# An antibody Fv against MbtH

MbtH is a small bacterial protein, here from the Terrabacteria group, of a family that assists the enzymes that assemble nonribosomal peptides, including many antibiotics.

Target sequence: MENQVSEASYQVVVNNEEQYALWPQHLTIPAGWRNAGKNGSKDECLAFVKEVWSDLTPLSLRQG

Starting Fv: VH: EVQLVQSGAEVKKPGSSVKVSCKASGGIFELSVISWVRQAPGQGLEWMGAISIIYDTTNYAQKFQGRVTITADESTSTAYMELSSLRSEDTAVYYCARGDVLSNYYDYWGQGTLVTVSS VL: NFMLTQPHSVSESPGKTVTISCTRSSGSIGSNSVQWYQQRPGSAPTTVIYEYSKRPSGVPDRFSGSIDSSSNSASLTISGLKTEDEADYYCQSTVFKTLLSIFGGGTKLTVL

A model of the two together, with the target as the first chain:
Amino acid sequence: MENQVSEASYQVVVNNEEQYALWPQHLTIPAGWRNAGKNGSKDECLAFVKEVWSDLTPLSLRQG
Amino acid sequence: EVQLVQSGAEVKKPGSSVKVSCKASGGIFELSVISWVRQAPGQGLEWMGAISIIYDTTNYAQKFQGRVTITADESTSTAYMELSSLRSEDTAVYYCARGDVLSNYYDYWGQGTLVTVSS
Amino acid sequence: NFMLTQPHSVSESPGKTVTISCTRSSGSIGSNSVQWYQQRPGSAPTTVIYEYSKRPSGVPDRFSGSIDSSSNSASLTISGLKTEDEADYYCQSTVFKTLLSIFGGGTKLTVL
Repeated sequence: MENQVSEASYQVVVNNEEQYALWPQHLTIPAGWRNAGKNGSKDECLAFVKEVWSDLTPLSLRQG
Repeated sequence: EVQLVQSGAEVKKPGSSVKVSCKASGGIFELSVISWVRQAPGQGLEWMGAISIIYDTTNYAQKFQGRVTITADESTSTAYMELSSLRSEDTAVYYCARGDVLSNYYDYWGQGTLVTVSS
Repeated sequence: NFMLTQPHSVSESPGKTVTISCTRSSGSIGSNSVQWYQQRPGSAPTTVIYEYSKRPSGVPDRFSGSIDSSSNSASLTISGLKTEDEADYYCQSTVFKTLLSIFGGGTKLTVL
């Protein structure tokens, strides 16, 4: 039951519209998404998303 | 492929509660956002609320706030919607619908559950 | 907070083109993605357009979606109408992180 090594269970993924989401660390990232440079616990990844993603409008629609 | 199978039709008296289940098979349940949408006879689709499994969060339409509870059980890959204080205008087909944490749309719908509220 | 308004019904002949509008009451149509669902009688809805203009696999390219910021609306366009396109069509907006979903009132398409 116990994890002896603190490993990242999640990653943050980002698309070309600058939208962010949590993704399980060991699952293949779907096409159109990429690792955003953050891996960690669920809480760590959520905190990162809060910090980096302030505008929910897709990037292409923000620019017109 | 993902399938959503809902519990069977129910007939309820006014003032009672109903709990509809939505069992998901296929896919990864943790990645699901399960929404509940109802449709009264001859009427349009009405969103009731949703649960995000990975974020462990719910949100409800204001109309149903205080009467609806949406839950999920990861061990059985099943979401539930409970509507309390039923009245005749709650007679409807209740759908569950699935998207995932990366989607902006529902890619799978359950078959619907008819709930009839009559005296 | 906002409403999506659709025409109650539209009709058109086989082989022709129909456009169904979806007008947002407040805030920009571009702030929240718009989906389109088809519902045939007695069936659950299925998705024909997501994220304004994208088609799921298996949806024919005669279904298309667009938005118009000047009218604050989204549109579903169905060209080359077939009798099997006769259905109810719903637009919907979702907010990616908040789970909130708003449906339009639905449009009955009759293919004469």

The site ran across the target's strands, which present Tyr10 and the stretch from Gln19 to Pro24. Beside them lay loop residues Leu27, Pro30 and Trp33, and helical residues including Lys42, Leu46 and Trp53. The heavy chain covered most of this largely nonpolar surface, while the light chain's CDR-L3 met Trp53 and Leu56.

Numbering is sequential along each chain and follows no antibody scheme. Binder residues are always marked heavy or light, and unmarked ones belong to the target. Nothing was measured in a lab: structures and effects alike came from prediction. Each step made one or two replacements in the parent, meaning the best design up to that point.

## The light-chain loops and their heavy-chain neighbours

The first step put threonine in place of light Ser31, and the variant was predicted to be about as good a binder as the parent. The serine, in CDR-L1, had no consistent contact with the target, and the threonine only grazed Pro58 and Leu61, near the C terminus. An extra methyl group probably buried too little surface to matter. Serine stayed.

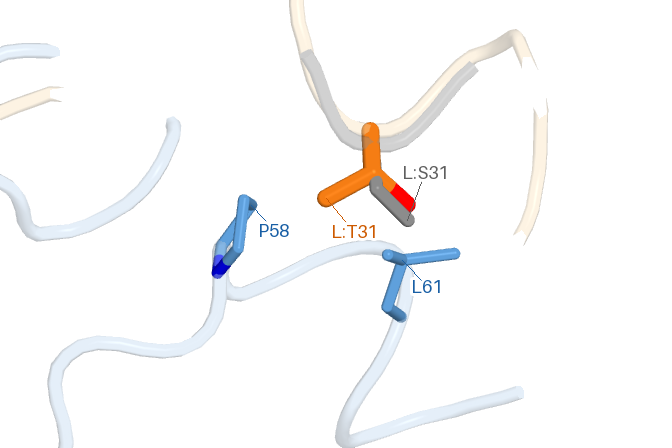
Threonine in place of light Ser31 near target Pro58 and Leu61, with the old binder laid onto the new pose, the old side chain in gray, the new one in orange and target residues in blue. These views use one predicted model apiece and draw its polar contacts as dashes; the discussion ignores those that don't recur across predictions.

With phenylalanine in place of heavy Tyr55, the next variant showed reduced predicted binding. This CDR-H2 tyrosine had rested against Leu46 and hydrogen-bonded to the backbone of Leu22. Phenylalanine keeps the ring but lacks the hydroxyl, so perhaps a ring sat poorly here without that polar anchor. The variant could not be placed reliably on the target, which left the explanation tentative. The parent kept its tyrosine.

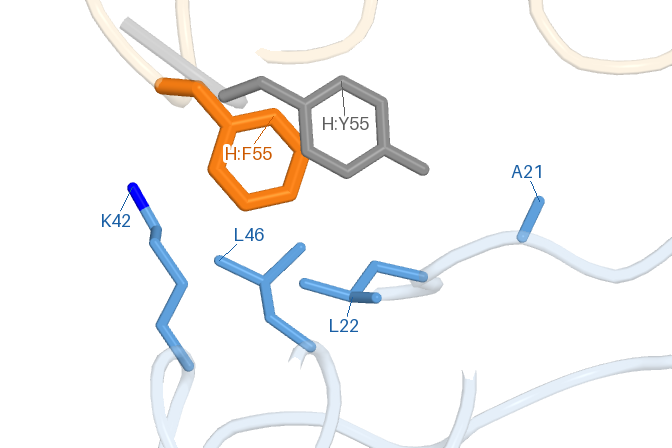
Phenylalanine in place of heavy Tyr55, with the variant laid onto the earlier design's pose beside target Ala21, Leu22, Lys42 and Leu46.

The binder bearing tyrosine in place of light Phe96 was expected to engage the target about as tightly as the parent did. The phenylalanine, in CDR-L3, had leaned on Trp53, whereas the tyrosine lay against Gln19. This looked like an exchange of contacts of similar worth, with no hydrogen bond to the target from the added hydroxyl. The replacement was not kept.

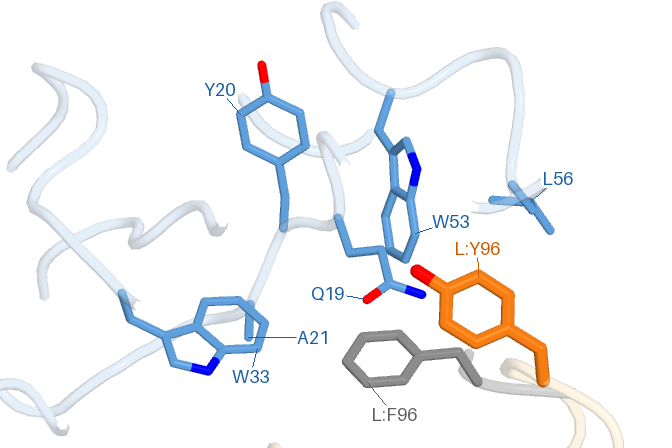
Tyrosine in place of light Phe96, with target residues including Gln19, Trp33 and Trp53.

With valine in place of heavy Leu102 and arginine in place of light Gly30, the target was engaged better in the prediction than it had been by the parent. In CDR-H3, the shorter valine still met Trp23, Pro30 and Trp33, just as leucine had. In CDR-L1, the glycine had made no lasting contact, while the arginine reached Leu61.

A beta-branched side chain may have fitted more neatly against the tryptophans, or the long aliphatic stem of arginine may have added useful nonpolar contact. Because the replacements came together, neither could be given the credit. Both were carried forward.

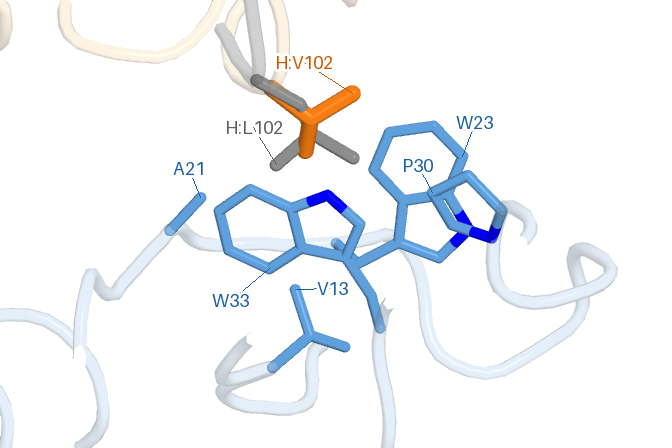
Valine in place of heavy Leu102, with target Val13, Ala21, Trp23, Pro30 and Trp33.

The computed verdict on methionine in place of light Ser31 was improved binding. In this parent the serine just brushed Pro58 and Leu61, but methionine lay along Leu56, Thr57, Pro58 and Leu61. Its long, flexible, nonpolar side chain probably spanned a gap that serine and threonine were too short to fill, although threonine had been tried in an earlier parent. The methionine was retained.

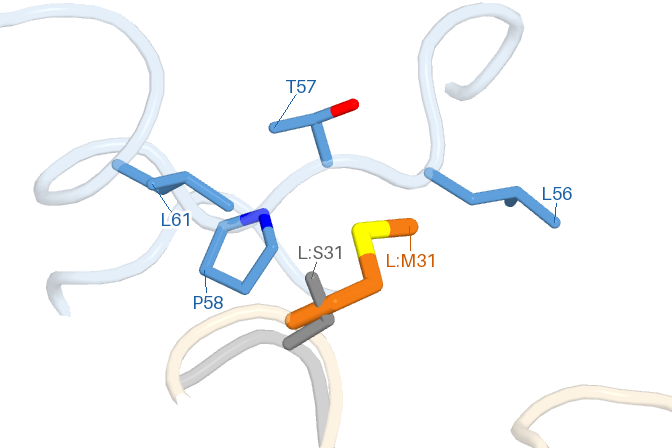
Methionine in place of light Ser31, with target Leu56, Thr57, Pro58 and Leu61.

## CDR-H1 along Tyr10, Trp23 and Leu27

Aspartate in place of heavy Glu30, computed against the parent, came out negative for binding. The glutamate had both lain against Tyr10 and formed a hydrogen bond with it, whereas the aspartate held no stable contact with the target. The two carry the same charge and differ by a single methylene, so the likely problem was reach. Glutamate remained.

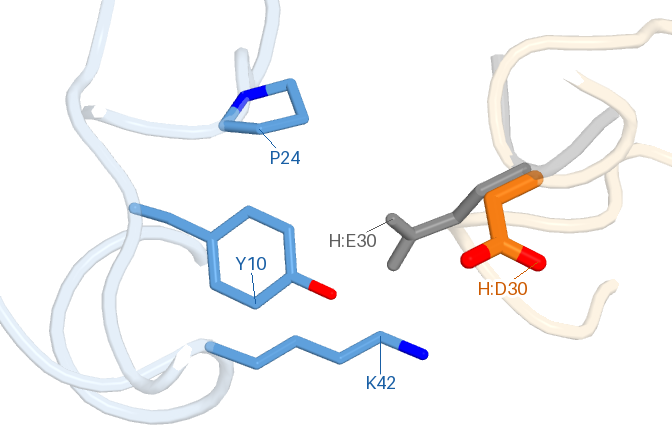
Aspartate in place of heavy Glu30, with target Tyr10, Pro24 and Lys42.

Next came tryptophan in place of heavy Leu31, and against the parent this variant was predicted to be much the weaker binder. The leucine had nestled against Trp23 and Pro24. With tryptophan, no trustworthy arrangement of the complex emerged, so there were no new contacts to inspect. A bulky, rigid indole may simply have been too much for a space that suited leucine. The variant was dropped.

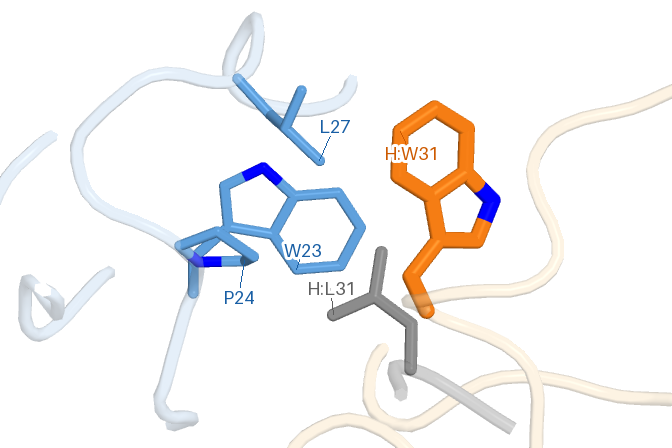
Tryptophan in place of heavy Leu31, with target Trp23, Pro24 and Leu27.

The variant with leucine in place of heavy Ile28 and tryptophan in place of heavy Glu30 showed greatly reduced binding in the prediction. The isoleucine had touched Leu27 and the glutamate had held Tyr10, but after the replacements the position of the Fv on the target was uncertain. Losing the glutamate's hydrogen bond would be consistent with the aspartate result. However, the bulk of tryptophan or the altered branching beside Leu27 could also have contributed, and this step could not separate them. Neither replacement was kept.

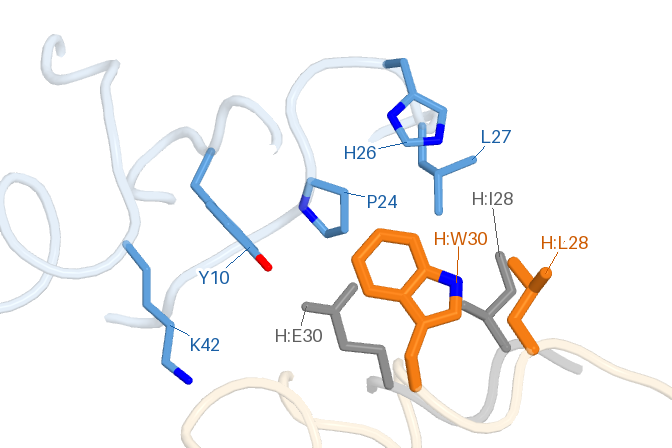
Tryptophan in place of heavy Glu30 and leucine in place of heavy Ile28, with target Tyr10, Pro24, His26, Leu27 and Lys42.

## CDR-H2 between strand and helix

The binder bearing arginine in place of heavy Tyr55 was predicted to engage the target less tightly than the parent did. The parent's tyrosine lay against Leu22 and Leu46 and bonded to the Leu22 backbone. The variant adopted a different pose, in which arginine hydrogen-bonded to the backbone of Lys50 and Trp53 and rested on Trp53, Ser54 and Leu56.

A charged group was probably unwelcome between the two target leucines. The new hydrogen bonds belonged to another binding arrangement, so they could not be read as additions to the existing interface. The parent stood.

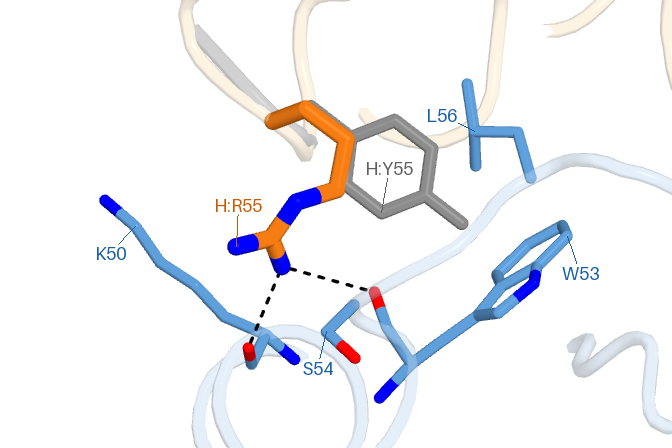
Arginine in place of heavy Tyr55, with the old binder laid onto the new pose beside target Lys50, Trp53, Ser54 and Leu56.

With tryptophan in place of heavy Tyr55 and phenylalanine in place of light Arg30, modelled engagement of the target was far worse than the parent's. The tryptophan still touched Leu22 and Leu46 and extended to Val49, but made no bond to the Leu22 backbone. On the light chain, the arginine had lain against Leu61 and, in this parent, bonded to the backbone of Ser60; the phenylalanine merely skimmed Pro58 and Leu61. Light Met31 also lost its contact with Leu56.

Crowding at CDR-H2, a looser CDR-L1, or both could have accounted for the loss. The pair was discarded.

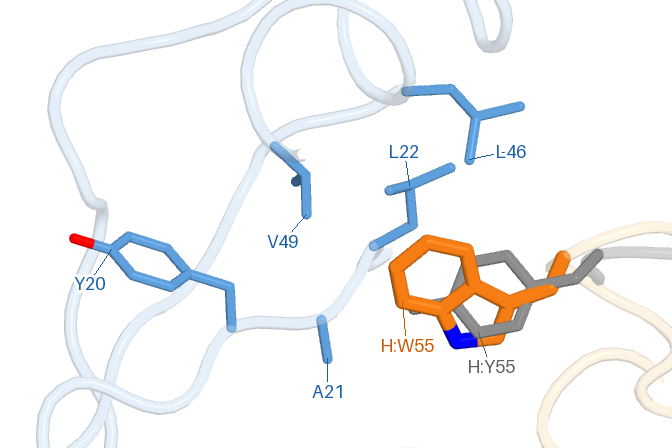
Tryptophan in place of heavy Tyr55, with target Tyr20, Ala21, Leu22, Leu46 and Val49.

## The loops around Trp23 and Trp53

For proline in place of heavy Asn104, the predicted verdict was improved binding. Neither residue made a persistent contact with the target, so the contacts did not explain the gain. Proline restricts the backbone, and it may have favored a CDR-H3 conformation that presented heavy Val101 and heavy Val102 to Trp23, though that remained conjecture. The proline became part of the parent.

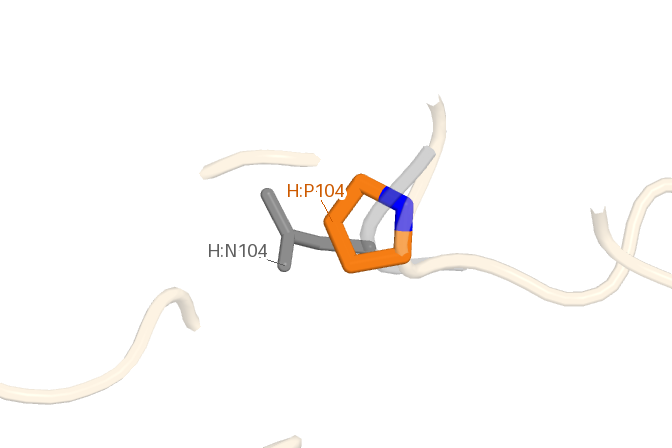
Proline in place of heavy Asn104, with no target residue near enough to be drawn.

Tyrosine in place of heavy Leu31 was computed to be unfavorable for binding relative to the parent. It met Trp23 and Pro24, as leucine had, so the contacts alone gave no reason for the loss. Taken with the larger loss for tryptophan, the result suggested that this spot preferred a compact aliphatic side chain to a broad aromatic one. Leucine stayed.

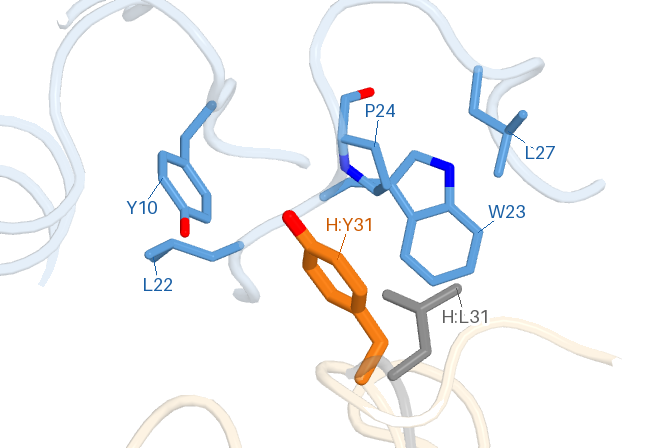
Tyrosine in place of heavy Leu31, with target Tyr10, Leu22, Trp23, Pro24 and Leu27.

Arginine in place of light Lys97 gave a variant predicted to bind about as well as the parent. It preserved the lysine's contacts with Trp53 and Leu56 and added a hydrogen bond to the Trp53 backbone, while elsewhere light Ser28 lost touch with Leu61. The gain and loss may have cancelled, or both may have been minor, since a hydrogen bond that displaces water often yields little. The parent kept lysine.

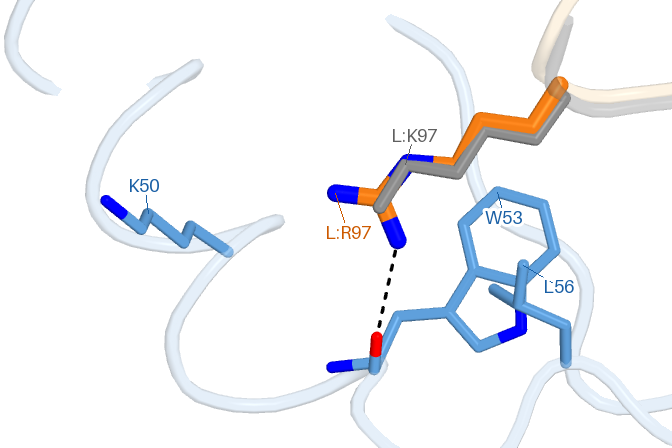
Arginine in place of light Lys97, with target Lys50, Trp53 and Leu56.

## The surface at Ala21, Leu22 and Leu46

The variant with methionine in place of heavy Tyr55 showed improved predicted binding. It gave up the tyrosine's hydrogen bond to the Leu22 backbone and its contact with Leu46, settling against Ala21 and Leu22. Elsewhere, heavy Ile54 gained a contact with Pro24 and light Lys97 bonded to the Trp53 backbone, while light Arg30 lost its bond to Ser60 and light Met31 came away from Pro58.

The tyrosine's hydrogen bond was therefore dispensable. A ring may have needed that anchor, whereas a slender, flexible side chain could follow the strand and let the Fv seat itself a little differently. Methionine was carried forward.

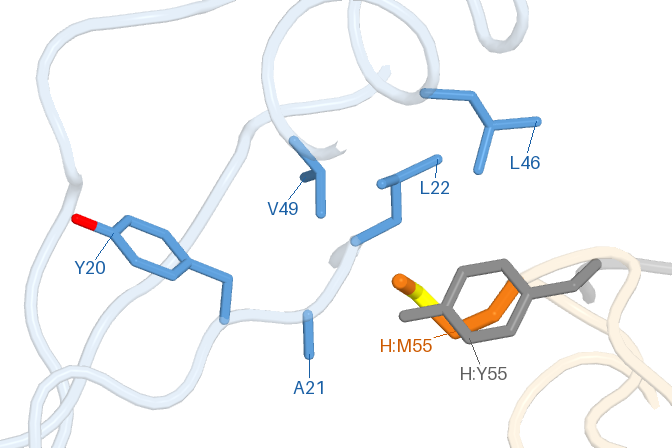
Methionine in place of heavy Tyr55, with target Tyr20, Ala21, Leu22, Leu46 and Val49.

The binder bearing leucine in place of heavy Met55 was expected to hold the target less tightly than the parent did. Leucine touched Leu46 on the helix instead of Ala21 and Leu22 on the strand. Light Met31 picked up contacts with Leu56 and Pro58, but light Lys97 lost its bond to the Trp53 backbone. Nonpolar character alone was apparently insufficient, and the shorter, branched leucine probably could not follow the path of methionine. The replacement was not kept.

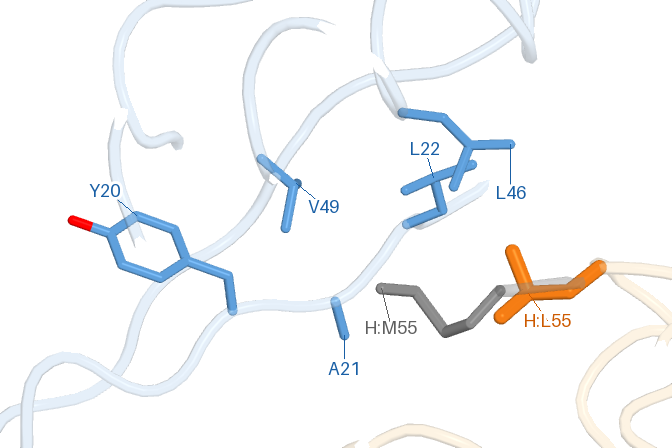
Leucine in place of heavy Met55, with target Tyr20, Ala21, Leu22, Leu46 and Val49.

## The whole interface

The best design carried heavy Met55, heavy Val102, heavy Pro104, light Arg30 and light Met31. It was predicted to bind far better than the starting Fv, and its interface was modelled with confidence.

Final Fv: VH: EVQLVQSGAEVKKPGSSVKVSCKASGGIFELSVISWVRQAPGQGLEWMGAISIIMDTTNYAQKFQGRVTITADESTSTAYMELSSLRSEDTAVYYCARGDVVSPYYDYWGQGTLVTVSS VL: NFMLTQPHSVSESPGKTVTISCTRSSGSIRMNSVQWYQQRPGSAPTTVIYEYSKRPSGVPDRFSGSIDSSSNSASLTISGLKTEDEADYYCQSTVFKTLLSIFGGGTKLTVL

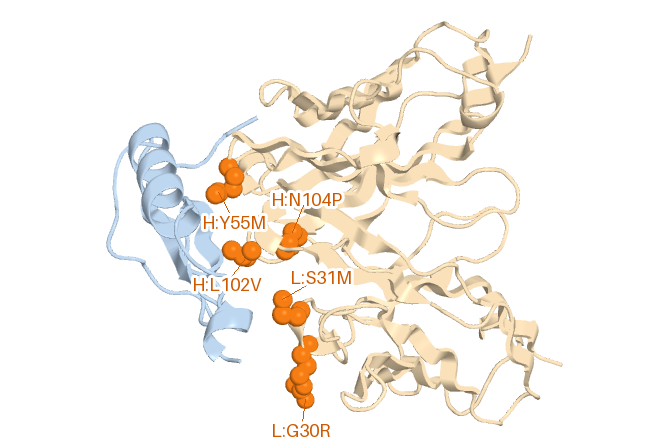
The whole final complex, with the target in pale blue, the binder in pale orange and the side chains that differ from the start as orange spheres.

The predictions favored moderately sized nonpolar side chains over the target's strands and neighbouring loop. Heavy Leu31, heavy Ile54, heavy Val101 and heavy Val102 gathered around Trp23, with the last also meeting Pro30 and Trp33. Heavy Ile28 covered Leu27, and the flexible, unbranched heavy Met55 lay on Ala21 and Leu22. Two acidic residues complemented this core: heavy Glu30, long enough to bond to Tyr10, and heavy Asp56, which formed a salt bridge with Lys42 but was never varied.

The light chain held Trp53 through an aromatic residue at light position 96 and a long basic one at light position 97, and each tolerated a conservative replacement. Methionine was favored at light position 31, although neither it nor light Arg30 remained among the final design's firm contacts. Proline was favored at heavy position 104 without any steady contact of its own.

The predictions argued against large aromatics at heavy position 31, a shorter acid at heavy position 30, and phenylalanine, arginine or leucine at heavy position 55. Tryptophan at heavy position 30 or 55 was also suspect, though each was tried only alongside another replacement. On this aromatic-rich target, they favored side chains of suitable reach and shape over larger rings.